# Substitutions in a Nanobody against a ClpS Core Domain

The target is the adaptor protein ClpS core domain-containing protein, and the binder is a nanobody.

Target sequence: MIVLDDDFNTFQHVTECLLKYIPGMTLPLARQLTVQVDAEGQAVVWVGPQEQAELYHQQLLREGLTMAPLEPA
Starting nanobody, the first reference: QVQLVESGGGLVQAGDSLRLSCAASGRTSSKSDSGWFRQALGKEREFVAVISWDGGSTYYTDSVKGRFTISRDNAKNTVYLQMNSLKPEDTAVYYCARGFLDIYPGGRIEIDVAYWGQGTQVTVSS

Here is the predicted structure of the unmutated complex.
């Protein structure tokens, strides 16, 4: 599951969303992924079963993050 | 790629003013907290000033309070440090930084730096 760069979300909002919705997420990792999205245009934030990926993808979309389409694992 | 580029450094006399600028080159899509650090010859890099991403919070190290002002222009994606009443003790390489501002109990402030600038020399002669 991939988060994409956009020009309207803050570092804080992206980081908080990852912490809130992605299981096992830590603050250092969420910050690292936030910076990676900004610097590299995208980051993989979750790998796992399709049903869980669909849930997290929908939750992050609802928070206003820009998300790549889901790919089968 | 985001690159931070400082400008406005130079050689000045004690009591003079300088304004440092830090512009992000390339595309940046997210707003971040920003700050200025400095490193004098033979010393560790030290915190000078930080500003939150929305401009609502600013913090300064004690030795510059009342003399230095941090500000930002989000439309230009630029952070400024206005340095007034400069002293020889202010001589250092000044670095801009972008990242995450952490405020801890007891008022300790850190910035978790995602990007550093290359530095600009400020030299204050007596």

Every structure here was modelled, and each reported effect on binding rests on a computed judgement of the interface, not on an experiment. Residues are numbered sequentially along each chain, not by an antibody scheme.

Variant 1. The substitutions were leucine in place of Thr28, in CDR1, and lysine in place of Arg98, in CDR3. Thr28 hydrogen-bonded to the target's Asp38, while Arg98 had no steady target contact. In our computational screen, the pair was predicted to strengthen binding by a large margin, and the variant became the reference. Leu28 now packed against the target's Asn9, Phe11, Val14, Val37 and Asp38, and its backbone hydrogen-bonded to Asp38. Lys98 still had no steady contact. Leucine's nonpolar side chain probably suits the target's phenylalanine and valines, though the two substitutions were not separated.

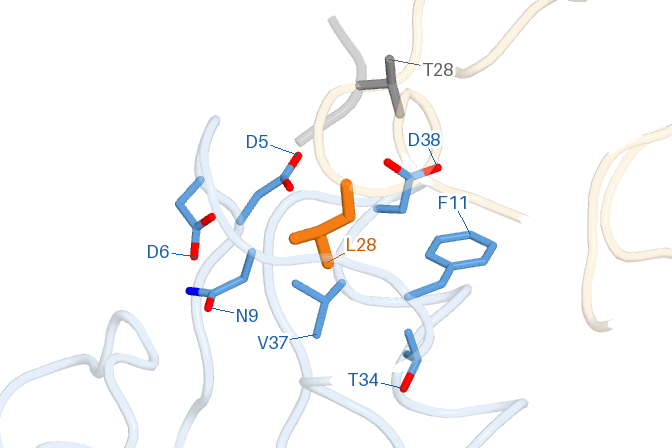
Leucine in place of Thr28, with the old side chain in gray, the new one in orange and target residues in blue, including Phe11, Val37 and Asp38. These views use one predicted model apiece and draw its polar contacts as dashes; the discussion ignores those that don't recur across predictions.

Variant 2. The substitutions were histidine in place of Leu28 and valine in place of Ser32, both in CDR1. Leu28 packed on the target's Asn9, Phe11, Val14, Val37 and Asp38; Ser32 packed on Phe11. Once both were made, the interaction with the target was predicted to be severely undermined, so the reference stayed. His28 kept only a marginal contact with Asp38, whereas Val32 still lay against Phe11. Histidine is more polar than leucine, which may explain its poorer fit beside the nonpolar residues, but valine's share is unknown.

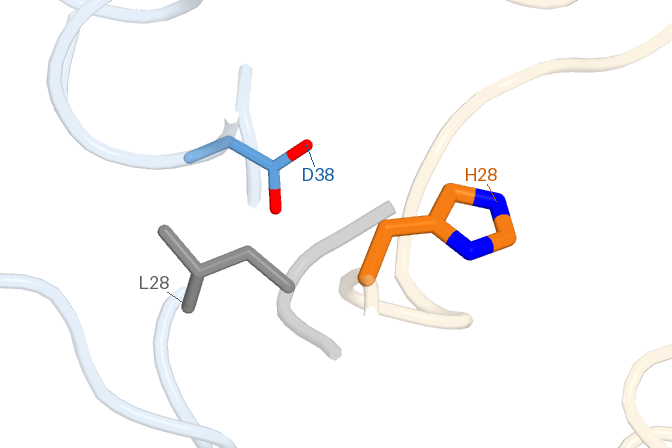
Histidine in place of Leu28, shown with the target's Asp38.

Variant 3. The substitutions were tryptophan in place of Phe100 and methionine in place of Tyr115, both in CDR3. Phe100 packed on the target's Phe11, Arg31, Thr34 and Val35. Tyr115 packed on Phe11 and Val35 and hydrogen-bonded to Asp38. Engineered into the reference, the pair was predicted to loosen binding greatly, and the reference was kept. Neither new side chain could be placed reliably, so their contacts cannot be read. Methionine lacks tyrosine's hydroxyl, so losing the bond to Asp38 may have contributed.

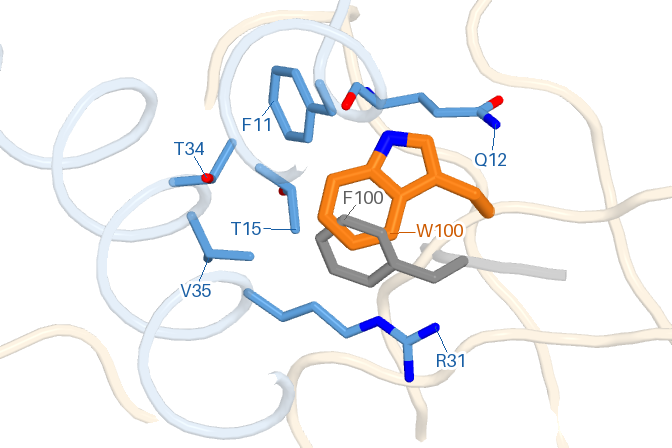
Tryptophan in place of Phe100, near the target's Phe11, Arg31, Thr34 and Val35.

Variant 4. The substitutions were tryptophan in place of Lys31, in CDR1, and phenylalanine in place of Tyr115, in CDR3. Lys31 packed on the target's Thr10 and shared a backbone-to-backbone hydrogen bond with Phe11. Tyr115 touched Phe11 and Val35 and hydrogen-bonded to Asp38. In our computational screen, this pair was predicted to weaken binding strongly, and the reference was unchanged. The model gave no trustworthy position for either new residue. Phenylalanine keeps the aromatic ring but not the hydroxyl, a possible part of the loss; tryptophan's part remains open.

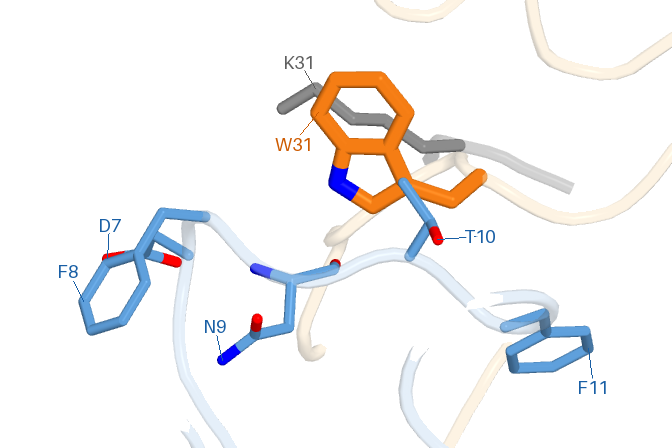
Tryptophan in place of Lys31, near the target's Phe8, Asn9, Thr10 and Phe11.

Variant 5. The substitutions were threonine in place of Leu28 and arginine in place of Lys31, both in CDR1. Leu28 covered the target's Asn9, Phe11, Val14, Val37 and Asp38; Lys31 packed on Thr10 and paired with Phe11 through the backbone. Once both were made, the interaction was predicted to be far weaker, and the reference stood. Thr28 just grazed Asp38. Arg31 kept the backbone bond to Phe11 but not the packing on Thr10. Threonine is smaller and more polar than leucine, which probably left the nonpolar residues less well covered.

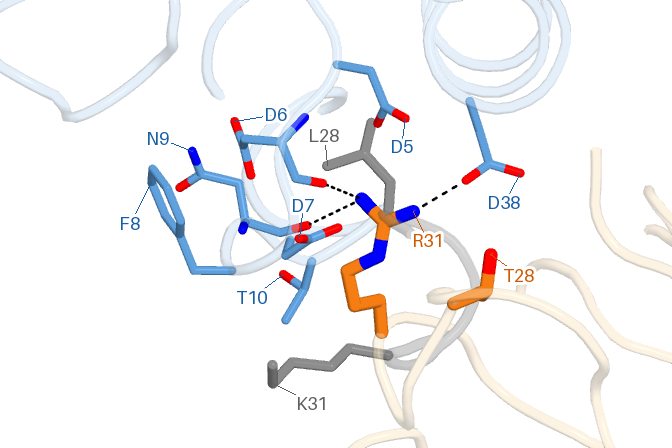
Threonine in place of Leu28 and arginine in place of Lys31, with the target's Asp38, Thr10 and Phe11 among the residues drawn.

Variant 6. The substitutions were isoleucine in place of Phe100 and tyrosine in place of Asp112, both in CDR3. Phe100 packed on the target's Phe11, Arg31, Thr34 and Val35, and Asp112 formed a salt bridge with Arg31. Engineered into the reference, the pair was predicted to loosen binding greatly, so the reference did not change. Ile100 still reached Phe11 and Arg31, but not Thr34 or Val35. Tyr112 packed on Arg31 and Val35 without a salt bridge. The missing negative charge opposite Arg31 is a likely cause, alongside the smaller side chain at position 100.

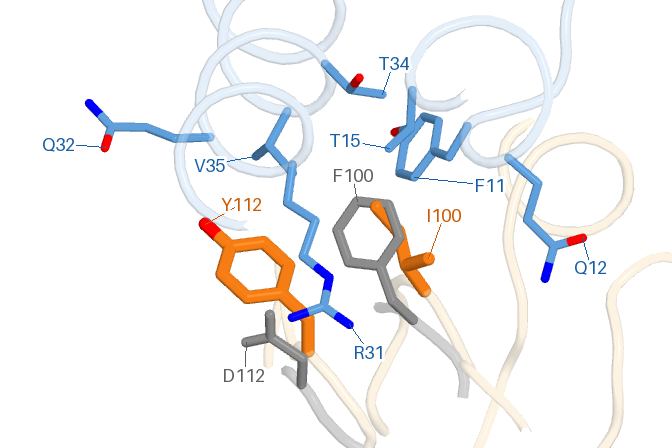
Isoleucine in place of Phe100 and tyrosine in place of Asp112, around the target's Phe11, Arg31, Thr34 and Val35.

Variant 7. The substitutions were asparagine in place of Arg27 and threonine in place of Ser29, both in CDR1. Arg27 packed on the target's Asp5 and Asp6, formed a salt bridge with Asp7 and hydrogen-bonded to Asp38 through its backbone. Ser29 packed on Phe11 and hydrogen-bonded to Asp38. In our computational screen, the pair was predicted to weaken binding, and the reference was retained. Asn27 kept contact only with Asp7, and Thr29 had no steady contact. Asparagine carries no charge to pair with the aspartates, a plausible reason, even though the binder's Lys31 gained a salt bridge with Asp5.

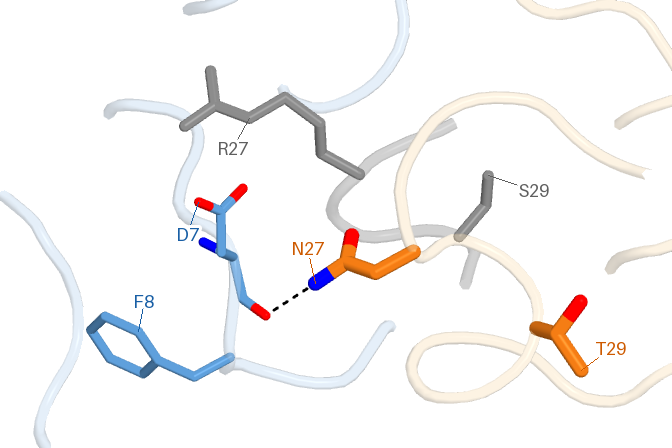
Asparagine in place of Arg27 and threonine in place of Ser29, near the target's Asp7 and Phe8.

Variant 8. The single substitution was methionine in place of Lys31, in CDR1. Lys31 packed on the target's Thr10 and shared a backbone-to-backbone hydrogen bond with Phe11. Once this was made, the interaction with the target was predicted to be severely undermined, and the reference stayed. Met31 still packed on Thr10, but the backbone bond to Phe11 was gone. Nearby, the binder's Arg27 lost its salt bridge with Asp7. Because the packing survived, the lost polar links are the likelier explanation.

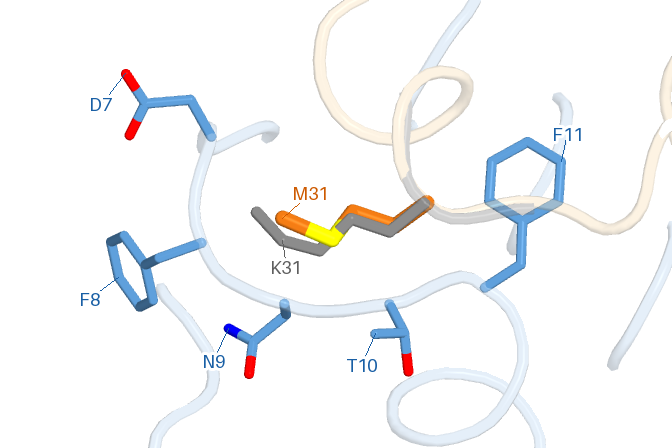
Methionine in place of Lys31, near the target's Phe8, Asn9, Thr10 and Phe11.

Variant 9. The single substitution was glutamate in place of Gly99, in CDR3. Gly99 made only slight contact with the target's Phe11. Engineered into the reference, glutamate was predicted to loosen binding greatly, and the reference was kept. Its position was too uncertain to assign contacts. A larger, charged side chain probably sits poorly where a glycine lay close to a nonpolar ring.

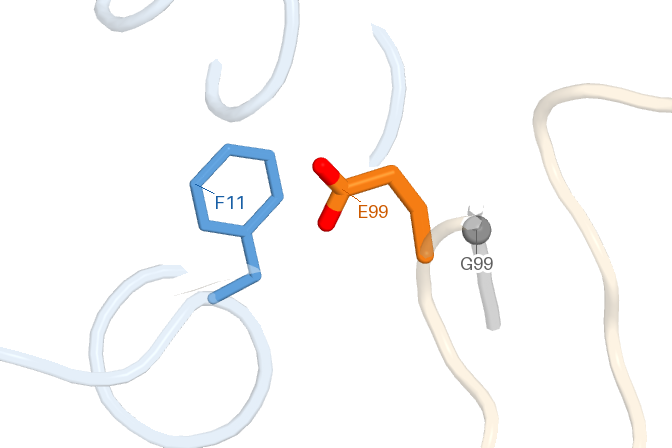
Glutamate in place of Gly99, beside the target's Phe11.

Variant 10. The substitutions were methionine in place of Trp53, in CDR2, and glycine in place of Tyr115, in CDR3. Trp53 packed on the target's Thr10 and Gln12; Tyr115 packed on Phe11 and Val35 and hydrogen-bonded to Asp38. In our computational screen, the pair was predicted to weaken binding strongly, leaving the reference in place. Neither new residue was modelled with confidence. Glycine has no side chain to replace tyrosine's contacts, which may account for much of the loss, though methionine was not tested alone.

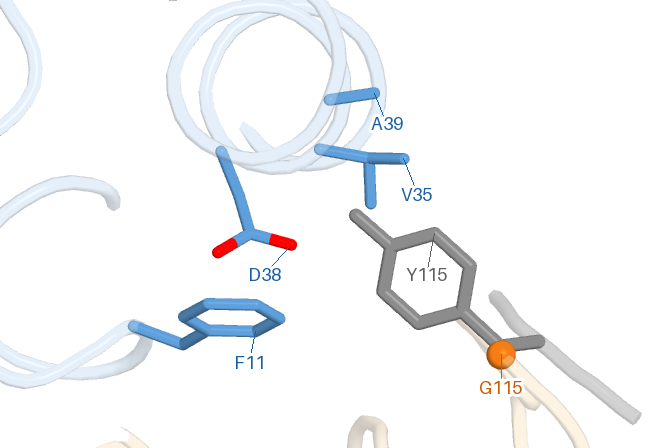
Glycine in place of Tyr115, near the target's Phe11, Val35, Asp38 and Ala39.

Variant 11. The single substitution was threonine in place of Leu28, in CDR1, where leucine packed on the target's Asn9, Phe11, Val14, Val37 and Asp38. Once this was made, the interaction was predicted to be undermined, and the reference stood. Thr28 made only faint contact with Asp5, Asp7 and Asp38. The binder's Ser30 moved onto Phe11 and its Arg27 formed a salt bridge with Asp5, evidently without making up the difference. With nothing else altered, the result supports a nonpolar side chain at position 28.

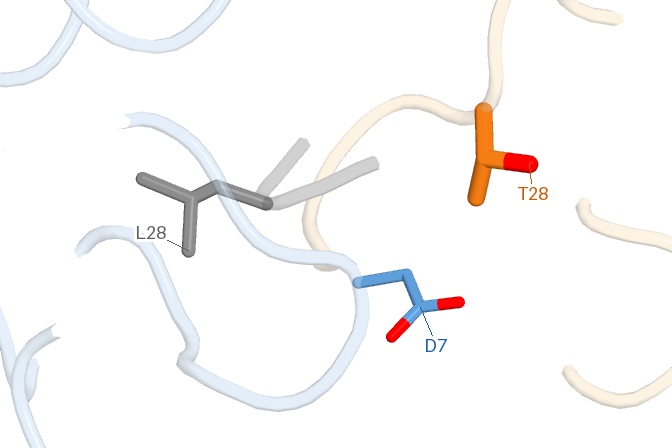
Threonine in place of Leu28, near the target's Asp7.

Variant 12. The single substitution was threonine in place of Asp102, in CDR3. Asp102 formed a salt bridge with the target's Arg31. Engineered into the reference, threonine was predicted to loosen binding greatly, so the reference did not change. The new side chain had no dependable position. Threonine is neutral and cannot form that salt bridge, the most likely reason for the drop.

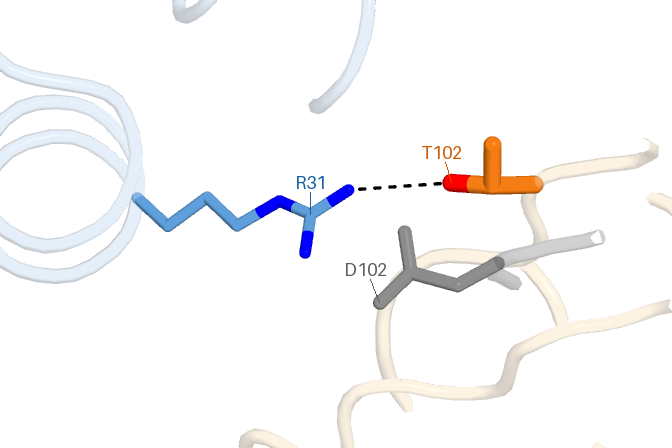
Threonine in place of Asp102, beside the target's Arg31.

Variant 13. The substitutions were phenylalanine in place of Gly26 and phenylalanine in place of Leu28, in CDR1. Gly26 only brushed the target's Asp38, while Leu28 packed on Asn9, Phe11, Val14, Val37 and Asp38. In our computational screen, the pair was predicted to weaken binding strongly, and the reference was retained. Phe28 kept most of leucine's contacts, and Phe26 touched Asp38 as lightly as glycine had. The binder's Gln1, Val2 and Arg27 each lost a contact. The added bulk may have disturbed these neighbors, but the pair cannot be divided.

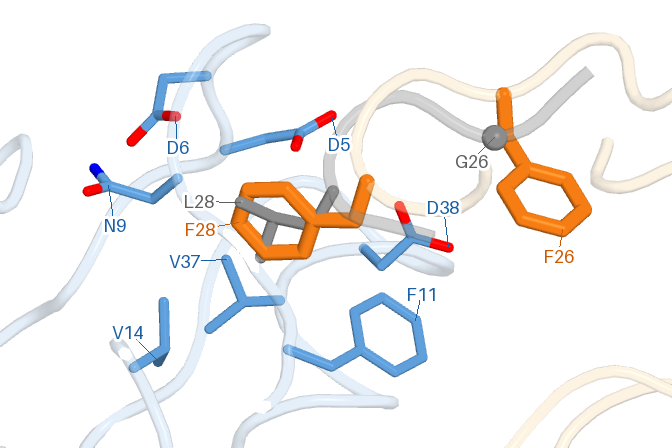
Phenylalanine in place of Gly26 and of Leu28, near the target's Phe11, Val14, Val37 and Asp38.

Variant 14. The single substitution was phenylalanine in place of Ser30, in CDR1. Ser30 had no steady target contact in the reference. Once this was made, the interaction with the target was predicted to be strengthened, and the variant became the new reference. Phe30 packed on the target's Asp5, Asp6, Asn9, Phe11, Val14, Thr34, Val37 and Asp38, with backbone hydrogen bonds to Asp6 and Asp38. A large aromatic side chain probably fills a partly nonpolar surface that serine was too small to cover.

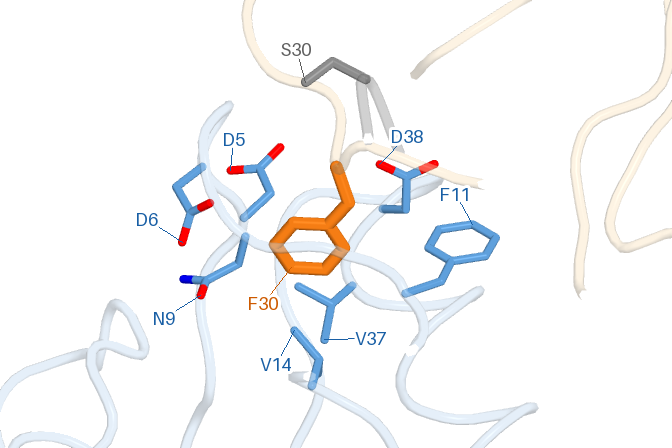
Phenylalanine in place of Ser30, with the target's Asp6, Phe11, Val14, Val37 and Asp38 among the residues drawn.

Variant 15. The substitutions were isoleucine in place of Asp112 and tyrosine in place of Ala114, both in CDR3. Asp112 formed a salt bridge with the target's Arg31, and Ala114 packed on Val35. Engineered into the reference, the pair was predicted to loosen binding greatly, and the reference stayed. Ile112 packed on Arg31 without pairing its charge, while Tyr114 covered both Phe11 and Val35. The binder's Lys98 lost its salt bridge with Asp38. Lost charge pairing probably outweighed the added packing.

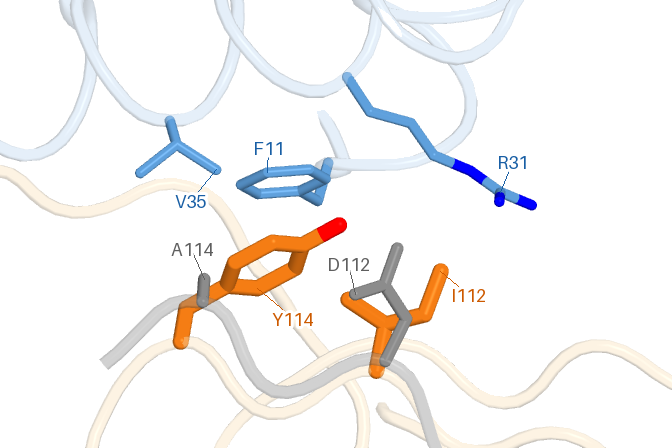
Isoleucine in place of Asp112 and tyrosine in place of Ala114, near the target's Phe11, Arg31 and Val35.

Variant 16. The substitutions were phenylalanine in place of Trp53, in CDR2, and asparagine in place of Asp112, in CDR3. Trp53 packed on the target's Thr10; Asp112 formed a salt bridge with Arg31. In our computational screen, the pair was predicted to weaken binding strongly, and the reference was unchanged. Phe53 still packed on Thr10, but Asn112 had little hold on Arg31. Asparagine is close in size to aspartate yet neutral, so the missing charge is a reasonable suspect.

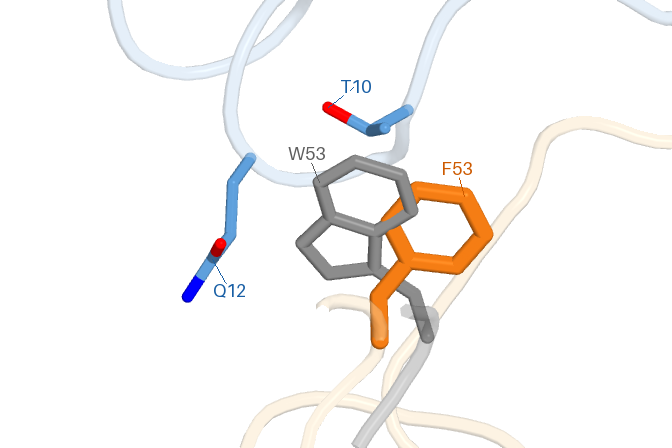
Phenylalanine in place of Trp53, near the target's Thr10 and Gln12.

Variant 17. The substitutions were alanine in place of Lys31, in CDR1, and methionine in place of Phe100, in CDR3. Lys31 packed on the target's Thr10 and shared backbone hydrogen bonds with Asn9 and Phe11. Phe100 packed on Phe11, Arg31 and Val35. Once both were made, the interaction was predicted to be severely undermined, and the reference stood. Neither replacement settled into a reliable position. Alanine is smaller than lysine and methionine lacks an aromatic ring, so either could have cost packing.

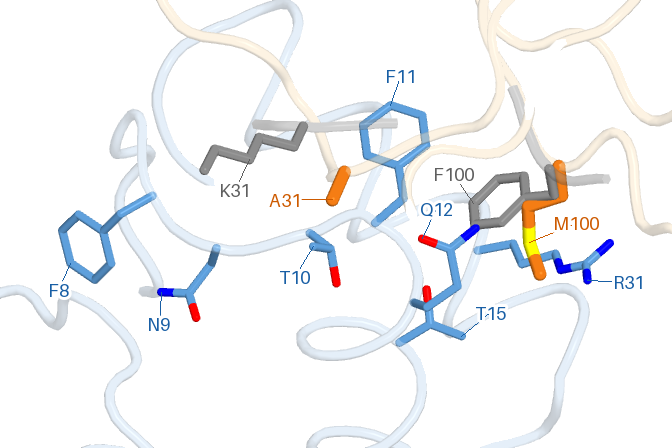
Alanine in place of Lys31 and methionine in place of Phe100, with the target's Thr10, Phe11 and Arg31 among the residues drawn.

Variant 18. The substitutions were threonine in place of Phe30, in CDR1, and tryptophan in place of Phe100, in CDR3. Phe30 packed widely, from the target's Asp5 to its Asp38, and Phe100 packed on Phe11, Arg31 and Val35. Engineered into the reference, the pair was predicted to loosen binding greatly, so the reference was kept. Thr30 scarcely met Thr10, while Trp100 held phenylalanine's contacts and added Gln12 and Thr34. Threonine is too small to replace the aromatic packing at position 30, probably a major part of the loss.

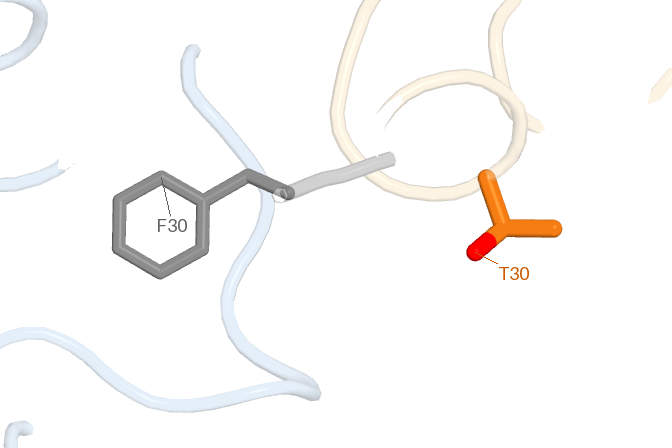
Threonine in place of Phe30, with no target residue close enough to be drawn.

Variant 19. The substitutions were methionine in place of Lys31, in CDR1, and isoleucine in place of Ser57, in CDR2. Lys31 packed on the target's Thr10 and shared backbone hydrogen bonds with Asn9 and Phe11; Ser57 had no steady contact. In our computational screen, the pair was predicted to strengthen binding, and the variant became the reference. Met31 kept all those contacts and added packing on Phe8, while Ile57 still touched nothing steadily. Nonpolar methionine may suit Phe8. The same change at position 31 had fared badly when residue 30 was serine, so its effect may depend on Phe30, on Ile57 or on both.

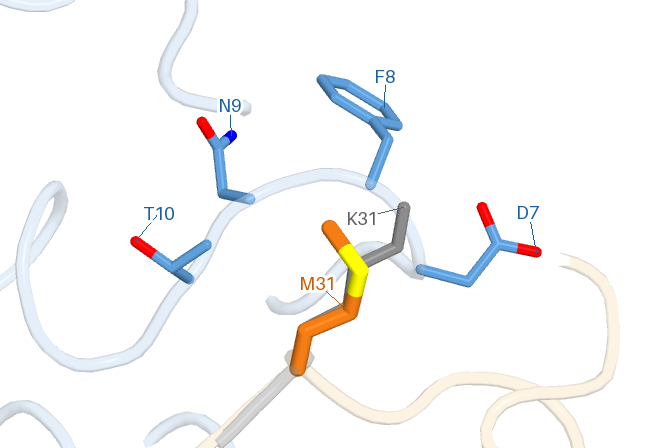
Methionine in place of Lys31, near the target's Asp7, Phe8, Asn9 and Thr10.

This last variant was the overall best, with a large predicted gain over the starting nanobody. It carries Leu28, Phe30, Met31, Ile57 and Lys98.

Final nanobody: QVQLVESGGGLVQAGDSLRLSCAASGRLSFMSDSGWFRQALGKEREFVAVISWDGGITYYTDSVKGRFTISRDNAKNTVYLQMNSLKPEDTAVYYCAKGFLDIYPGGRIEIDVAYWGQGTQVTVSS

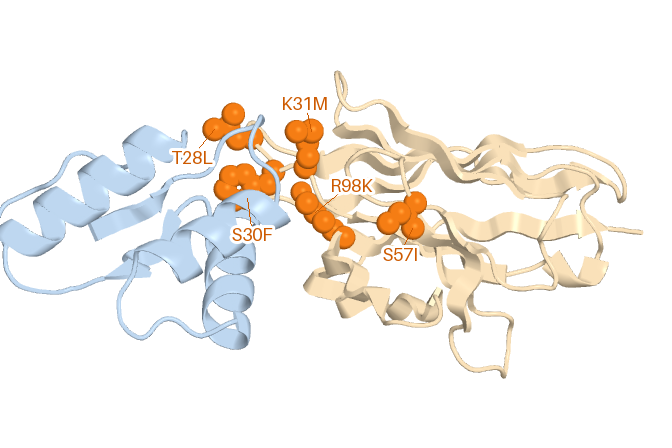
The whole final complex, with the target in pale blue, the nanobody in pale orange and the side chains that differ from the start as orange spheres.

What this target wants from a binder, as far as the predictions show, is nonpolar packing framed by matched charges. In CDR1, they favor a large aromatic side chain at position 30, against the target's Phe11, Val14 and Val37, and leucine rather than threonine at position 28. At position 31, keeping the backbone bonds to Asn9 and Phe11 appears to matter; methionine was favored only alongside Phe30 and Ile57.

In CDR3, the target's Arg31 calls for negative charge. Replacing Asp102 alone was costly, and every neutral replacement of Asp112 fell in a losing pair. Phe100 and Tyr115 also look worth keeping, as does Trp53 in CDR2, but their replacements were tested only in pairs. The predictions advise against a bulky charged residue at position 99, and against small or polar side chains where the binder meets the target's nonpolar residues.